Target: VOC domain-containing protein

Target sequence: MNDLISNMKLNHLSFPSADTAATAQFFEQYLGFTVSGVWEKSYILKRPGFDVVIDHTGSDVPAWPRAFHAGFELPSLEAVRKLYERFKADGVEMETEVFNNGRGSRFFCRAPGGVMFELNTRADAAPEYRDSFQN

Starting binder: GFDAFLEIIRANEELRRHLEKFGEDTVRDAYEDQRREKSDDDGLSPEEFDAVVEEVIRALYRADEYADLD

Co-folded model of the target and the binder:
Amino acid sequence: MNDLISNMKLNHLSFPSADTAATAQFFEQYLGFTVSGVWEKSYILKRPGFDVVIDHTGSDVPAWPRAFHAGFELPSLEAVRKLYERFKADGVEMETEVFNNGRGSRFFCRAPGGVMFELNTRADAAPEYRDSFQN
Amino acid sequence: GFDAFLEIIRANEELRRHLEKFGEDTVRDAYEDQRREKSDDDGLSPEEFDAVVEEVIRALYRADEYADLD
């Protein structure tokens, strides 16, 4: 077997939204993306190594499974707290406060359009969880 | 203050189990977040303190709802 699978790259995700401008603004304002294109109310956003597409759903509001989310890692508890306070002050829809049940400090929130994000750090995780999501 | 809040939590067996699950740092962060919403300074009236206690307990239950997600 050649290395066909090992040469594949996960290069993008698509997040449907009924309000693609608001969703795209969230990615650009908070998640380090830059809008690189707009097509029929859909957006292509980029950051180093990864792209996001915000696909317009028309009038249908997406139904998100409760557990579906994407995670972003920050280097420390102080960074997680700082981002939490910024999101809260800016009126981001917060699902939790910052907490650590042994897996590292983290909080959950939702972008416009309803997709959930986890903002976390492993810096203060218990040893058995420090290697989770290694790159 | 936070020490008085901890005494309330520790006196209740069910709430103490939640404190043990999340640890003091998480509980302190939740307390400080709610305290700041009630007052710009460190002083809380008895009524404000009771409201902070209630909101912190709710915050811990919200965290528990998501605690198993990665």
């Amino acid at each position: 077997m050649n290395d066909l699978i090992s040469n594949m790259k996960l290069n993008h995700l698509s997040f449907p939204s009924a309000d693609t401008a608001a969703t795209a603004q969230f990615f650009e304002q908070y998640l380090g993306f830059t809008v690189s294109g707009v097509w029929e109310k859909s957006y292509i956003l980029k950051r180093p190594g990864f792209d996001v597409v915000i696909d317009h759903t028309g009038s249908d509001v997406p139904a998100w499974p409760r557990a579906f989310h994407a995670g972003f890692e920050l280097p420390s508890l102080e960074a997680v707290r700082k981002l939490y306070e910024r999101f809260k002050a800016d009126g981001v829809e917060m699902e939790t406060e910052v907490f650590n049940n042994g897996r590292g400090s983290r909080f959950f929130c939702r972008a416009p359009g309803g997709v959930m994000f986890e903002l976390n750090t492993r810096a203060d995780a218990a040893p058995e969880y420090r290697d989770s999501f290694q790159n | 203050g936070f020490d008085a809040f901890l005494e309330i939590i520790r006196a209740n067996e069910e709430l103490r189990r939640h404190l043990e699950k999340f640890g003091e740092d998480t509980v302190r962060d939740a307390y400080e977040d709610q305290r700041r919403e009630k007052s710009d300074d460190d002083g809380l009236s008895p009524e404000e303190f009771d409201a902070v206690v209630e909101e912190v307990i709710r915050a811990l239950y919200r965290a528990d709802e998501y605690a198993d997600l990665d």

All structures and outcomes here come from comparing computed predictions, not from measurement.

## Trial 1

What does Phe22Leu + Glu37Asp + Ala63Trp + Asp68Trp do to the starting binder?

Result: Predicted binding is weaker. Originally, Phe22 and Ala63 rest on target Phe99, Glu37 pairs with target Lys88, and Asp68's backbone bonds to target Arg103. The variant cannot be placed reliably, leaving the cause open.

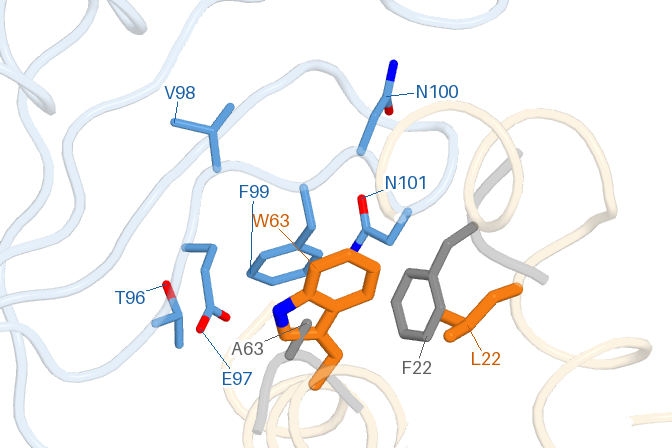
Ala63Trp and Phe22Leu (old side chains gray, new orange) beside target Phe99 and Asn101 (blue). These views use one predicted model apiece and draw its polar contacts as dashes; the text counts only contacts that most of the models share.

## Trial 2

How does Gln34Asn + Ala63Thr fare?

Result: It is predicted to impair binding. Gln34, in helix 3, has no lasting contact to lose. Branched threonine in helix 4 might crowd target Phe99, but its placement is uncertain.

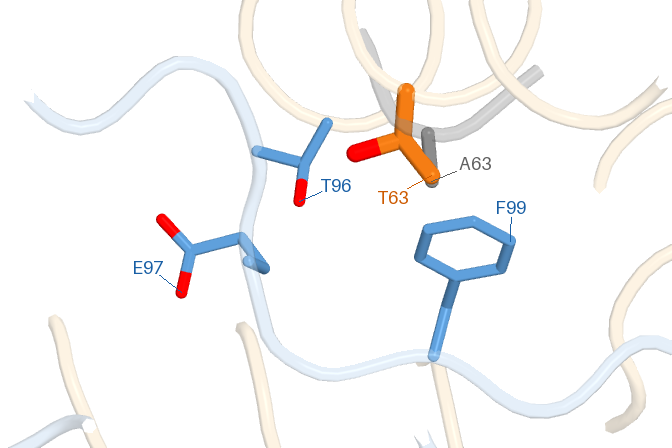
Ala63Thr near target Thr96, Glu97 and Phe99.

## Trial 3

What about Tyr66Ile + Leu69Tyr?

Result: The pair is predicted to diminish binding. Tyr66 in helix 4 and Leu69 in the tail originally share target Phe108. Reshaping both may spoil that hydrophobic fit, though no dependable complex emerges.

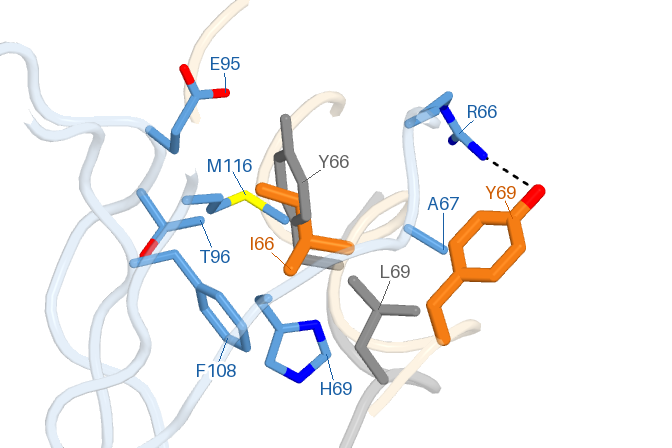
Tyr66Ile and Leu69Tyr near target His69, Glu95 and Phe108.

## Trial 4

What follows from Asp33His + Ala59Tyr + Asp70Gln?

Result: Predicted binding weakens. Glutamine cannot keep the terminal Asp70's salt bridge to target Arg103, and tyrosine adds bulk where Ala59 meets target Glu97. Either could matter, but the new contacts are unresolved.

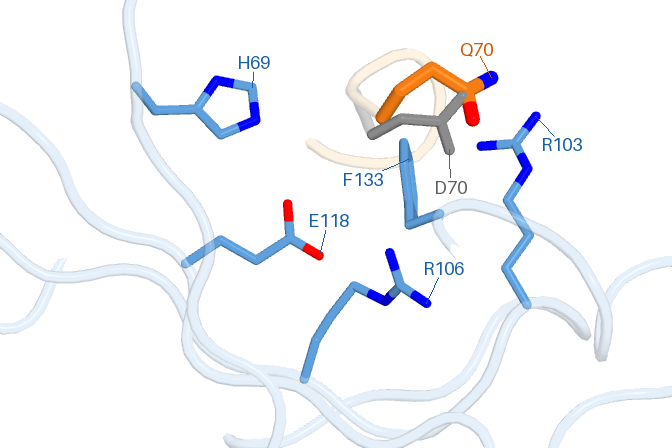
Asp70Gln near target His69, Arg103 and Phe133.

## Trial 5

How does helix 3 take Gln34Arg + Arg36Asn?

Result: The mutations are predicted to weaken binding, so the starting design remains the incumbent. Removing Arg36's salt bridge to target Glu85 is a plausible cost, although the variant's position is unclear.

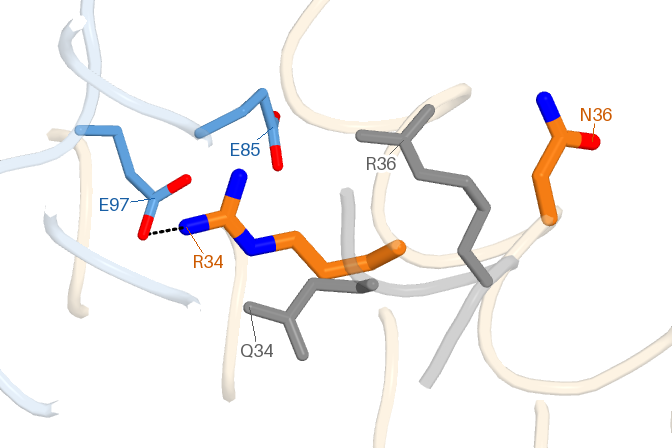
Gln34Arg and Arg36Asn near target Glu85 and Glu97.

## Trial 6

What does His18Lys + Ala30Met + Asp33Leu + Arg62Lys do?

Result: It is predicted to improve binding and becomes the incumbent. In helix 3, Asp33 sits near the similarly charged target Glu85, whereas Leu33 lies against target Tyr84 and Glu97. Trading repulsion for packing probably helps, though no mutation is isolated.

Met30 grazes the target, and Lys18 makes no stable contact. Lys62 shifts a salt bridge from target Glu97 to Glu95, while binder Gln34 gains a hydrogen bond to target Glu97.

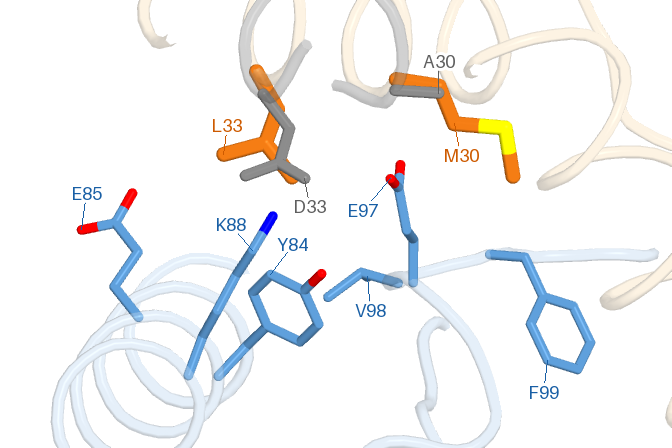
Asp33Leu and Ala30Met near target Tyr84, Glu85 and Glu97.

## Trial 7

How does Lys21Arg + Glu37Lys + Tyr66Phe + Ala67Ser compare?

Result: Predicted binding is weaker. Lys37 puts a like charge beside target Lys88, replacing a salt bridge. Phe66 keeps the ring's packing but lacks the hydroxyl that bonds to target Glu95, and Ser67 loses a backbone bond to target Arg106. Each may contribute.

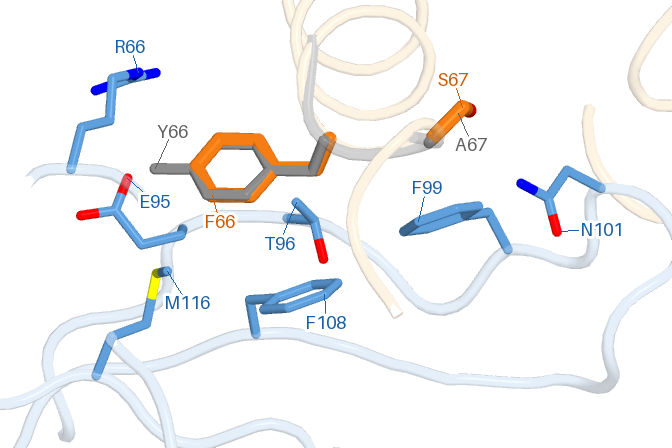
Tyr66Phe and Ala67Ser near target Glu95, Asn101 and Phe108.

## Trial 8

What about Lys21Met + Ala59Leu + Ala63Leu + Tyr66Ser?

Result: This set is predicted to impair binding severely. No trustworthy arrangement emerges, but serine is probably too small to replace Tyr66 against target Glu95, Thr96, Phe108 and Met116.

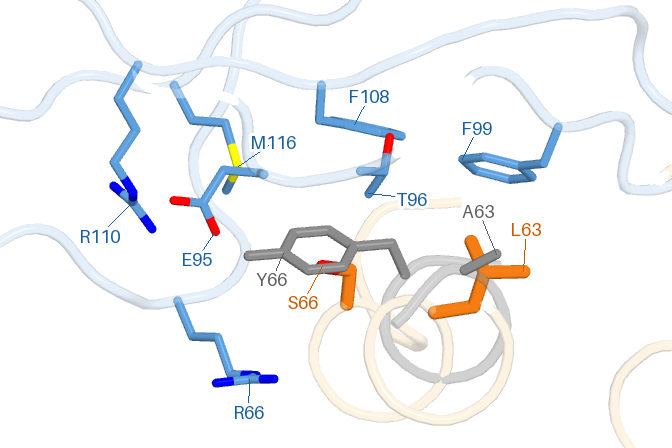
Tyr66Ser and Ala63Leu near target Phe99, Phe108 and Met116.

## Trial 9

What comes of Lys21His + Gln34Tyr + Ala59Tyr + Leu69Asp?

Result: Predicted binding is much weaker. Leu69 nestles against target Ala67, His69 and Phe108, where burying a charge would likely be costly. The variant's own contacts are too uncertain to confirm this.

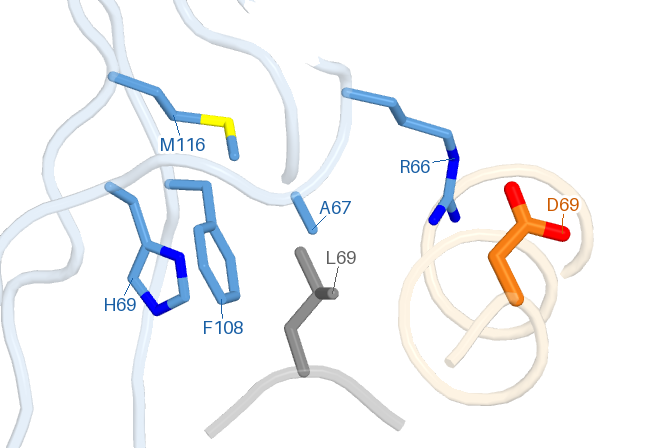
Leu69Asp, overlaid on the incumbent's pose, near target Ala67, His69 and Phe108.

## Trial 10

How does Asp29Gly + Gln34Lys + Val52Ala + Lys62Arg fare?

Result: It is predicted to strengthen binding, and all four mutations carry forward. Lys34 turns a hydrogen bond with target Glu97 into a salt bridge, despite nearby target Lys88. Arg62 bonds to the backbone of target Glu95 instead of pairing with its charge. These contacts may outweigh Gly29's loss of a salt bridge to target Arg81. Position 52 has no steady contact either way.

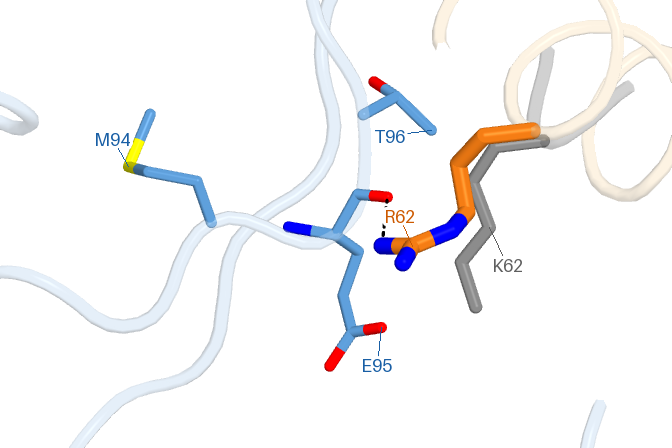
Lys62Arg near target Met94, Glu95 and Thr96.

## Trial 11

What does Phe5Leu + Asn12Asp + Lys21Leu do?

Result: Predicted binding is stronger, making this the incumbent. In helix 2, Lys21 only brushes target Asn100 and Asn101, while Leu21 settles against Asn101. That closer fit may explain the gain, although positions 5 and 12, which lack lasting contacts, could act indirectly.

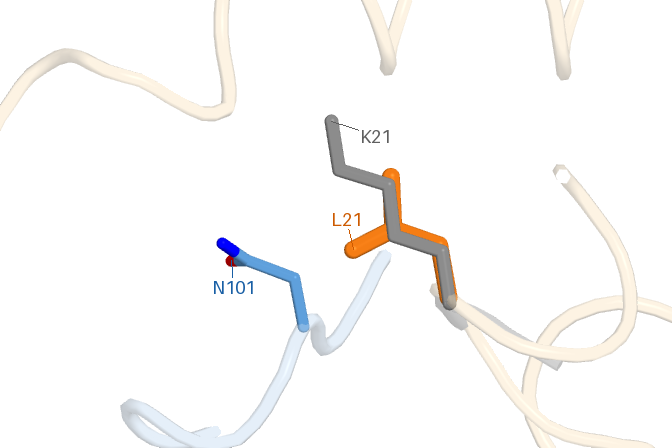
Lys21Leu beside target Asn101.

## Trial 12

What about Gly29Tyr + Ala59Gln?

Result: The pair is predicted to boost binding and is kept. Where glycine hardly reaches target Arg81, Tyr29 extends from helix 3 to cover target Arg81 and Val98 and hydrogen-bond to Glu85. Gln59 leans on target Glu97 as alanine does, so tyrosine seems the likelier contributor.

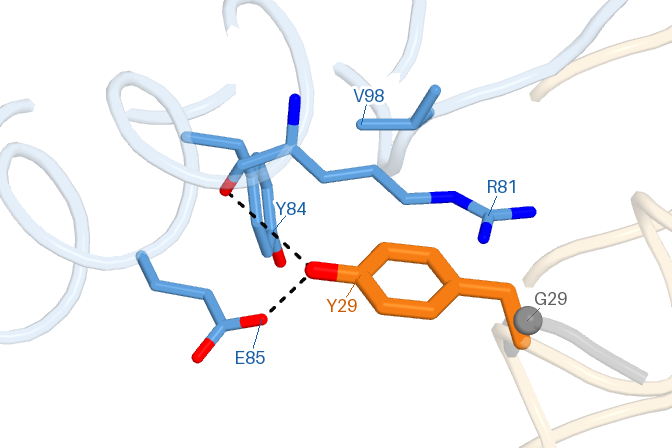
Gly29Tyr near target Arg81, Glu85 and Val98.

## Trial 13

How does Tyr29Asp + Gln59Gly compare?

Result: Predicted binding is far weaker. Asp29 regains the salt bridge to target Arg81 but gives up the ring's packing and hydrogen bond, apparently a poor exchange. Gly59 scarcely reaches target Glu97 and may also loosen helix 4.

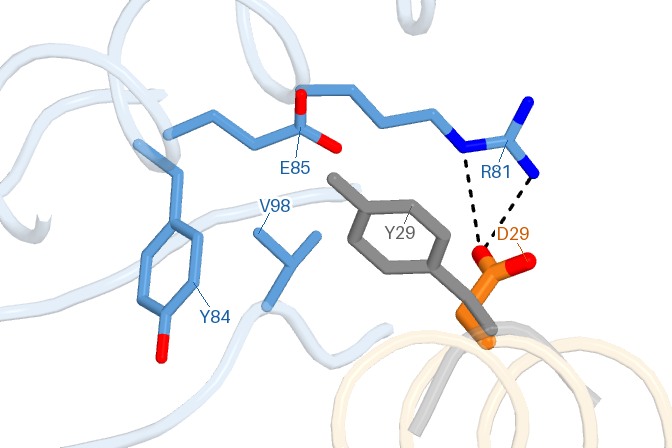
Tyr29Asp near target Arg81, Glu85 and Val98.

## Trial 14

And Tyr29Asp + Leu33Met?

Result: This is predicted to diminish binding sharply. Asp29 again pairs with target Arg81, and Met33 still meets target Tyr84, but binder positions 29, 33 and 36 all lose hold of target Glu85. Two large setbacks sharing Tyr29Asp implicate it, though neither tests it alone.

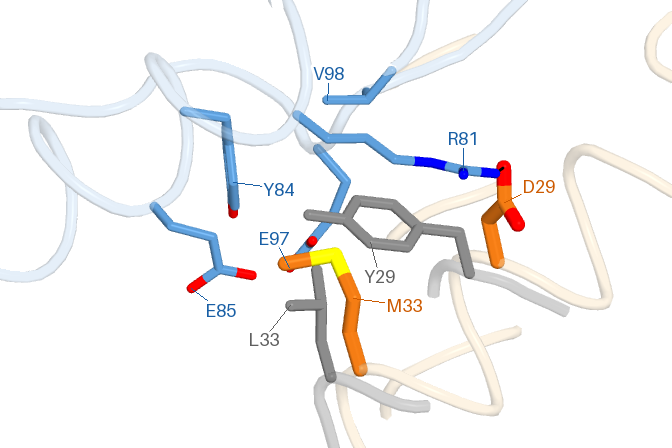
Tyr29Asp and Leu33Met near target Arg81, Tyr84 and Glu85.

## Trial 15

What follows from Tyr29Phe + Ala63Val + Glu65Lys?

Result: The combination is predicted to weaken binding greatly. Phe29 retains packing but cannot hydrogen-bond to target Glu85. Val63 adds contact with target Thr96, and Lys65 keeps a backbone bond to target Arg66. Elsewhere, binder Thr26 and Lys34 lose their links to target Asn100 and Glu97, respectively. The missing hydroxyl, added bulk or reversed charge could each be responsible.

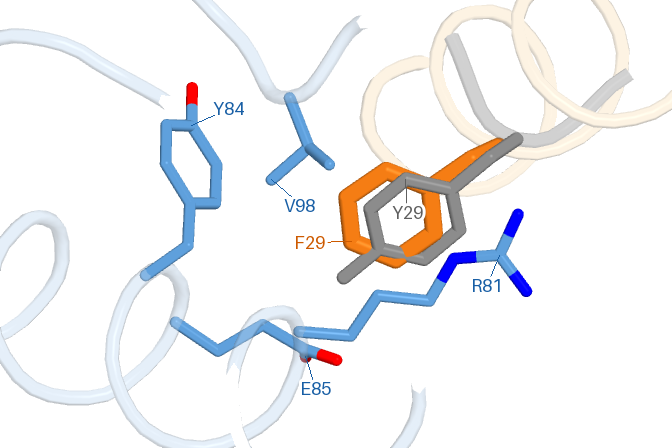
Tyr29Phe near target Arg81, Tyr84, Glu85 and Val98.

## Trial 16

What does Leu21His + Arg36Gln + Asp68Asn + Leu69His do?

Result: Predicted binding weakens markedly. Neutral Gln36 and Asn68 forfeit salt bridges to target Glu85 and Arg66. His69 still meets target Phe108 but loses backbone bonds to target Arg103 and Arg106, while His21 stays against target Asn101. New salt bridges from binder Asp25 and Asp70 apparently cannot compensate.

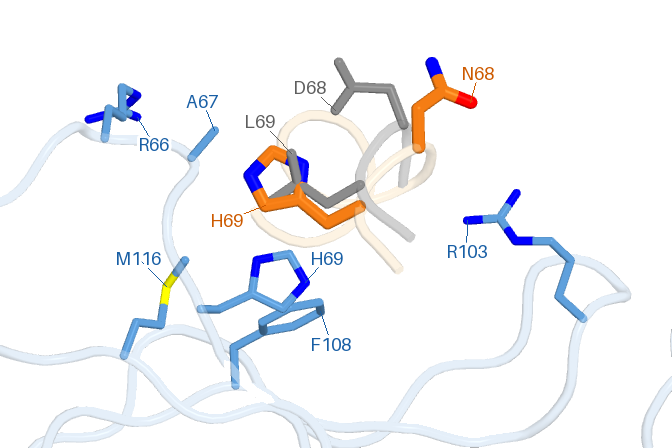
Leu69His and Asp68Asn near target Arg66, Arg103 and Phe108.

## Trial 17

How does Asp25His + Glu65Phe + Tyr66Trp + Leu69Pro fare?

Result: It is predicted to impair binding heavily. Tryptophan may overfill Tyr66's site, and proline may distort the tail backbone that engages target Arg103 and Arg106. Without a reliable complex, both ideas remain conjecture.

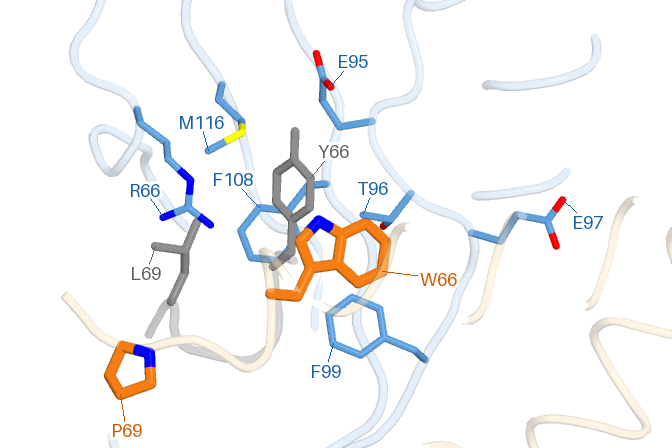
Tyr66Trp and Leu69Pro, overlaid on the incumbent's pose, near target Glu95, Phe108 and Met116.

## Trial 18

What about Arg36Asn + Gln59Tyr + Ala67Asp + Asp68Tyr?

Result: Predicted binding is far weaker. The charges that pair with target Glu85 and Arg66 disappear, and a new one arrives where Ala67 rests on target Asn101. These are plausible costs, but the variant's placement is unsettled.

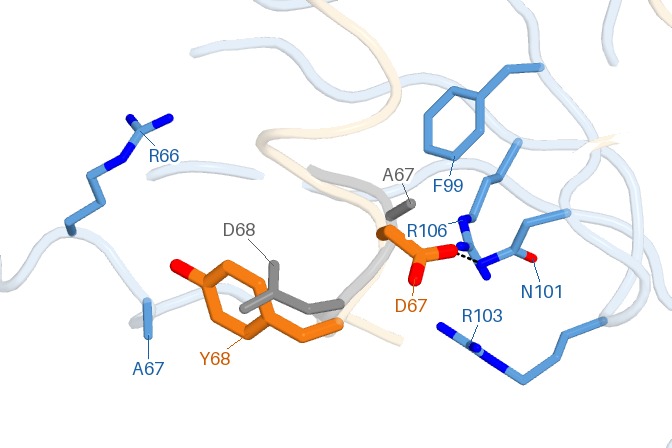
Ala67Asp and Asp68Tyr near target Arg66, Asn101 and Arg106.

## The best design

The incumbent from trial 12 is best overall, with a confidently modelled interface and far stronger predicted binding than the start. It carries Phe5Leu + Asn12Asp + His18Lys + Lys21Leu + Asp29Tyr + Ala30Met + Asp33Leu + Gln34Lys + Val52Ala + Ala59Gln, with position 62 back at arginine.

Final binder: GFDALLEIIRADEELRRKLELFGEDTVRYMYELKRREKSDDDGLSPEEFDAAVEEVIRQLYRADEYADLD

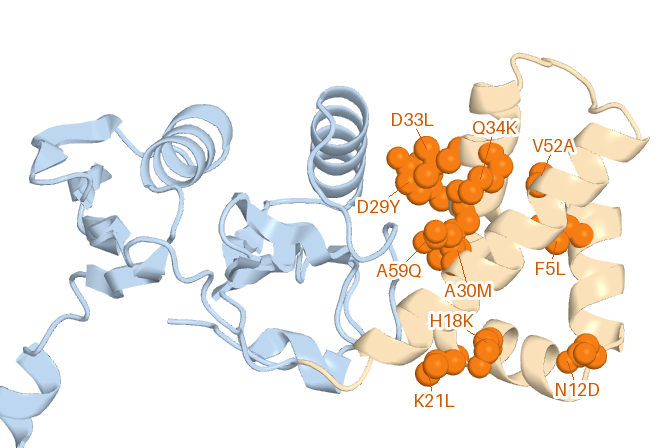
The final complex, with the target pale blue, the binder pale orange and side chains that differ from the start as orange spheres.

## What this target wants

Because mutations come in groups, preferences at single positions are inferences. On binder helix 3, the predictions favor Tyr29, which both packs and hydrogen-bonds, and nonpolar Leu33 against target Tyr84 and Glu85. They also favor complementary charges: Lys34, Arg36 and Glu37 facing target Glu97, Glu85 and Lys88, respectively.

Around target Phe99 and Asn101, they favor hydrophobic Leu21 and Phe22, with small alanines at 63 and 67. Tyr66 and Leu69 appear to anchor the binder on target Phe108, while acidic Asp68 and Asp70 meet target Arg66 and Arg103.

The predictions discourage acids at binder positions 29 and 33, removing the hydroxyl from Tyr29 or Tyr66, enlarging Ala63, replacing Leu69, and neutralizing Arg36 or the acidic tail.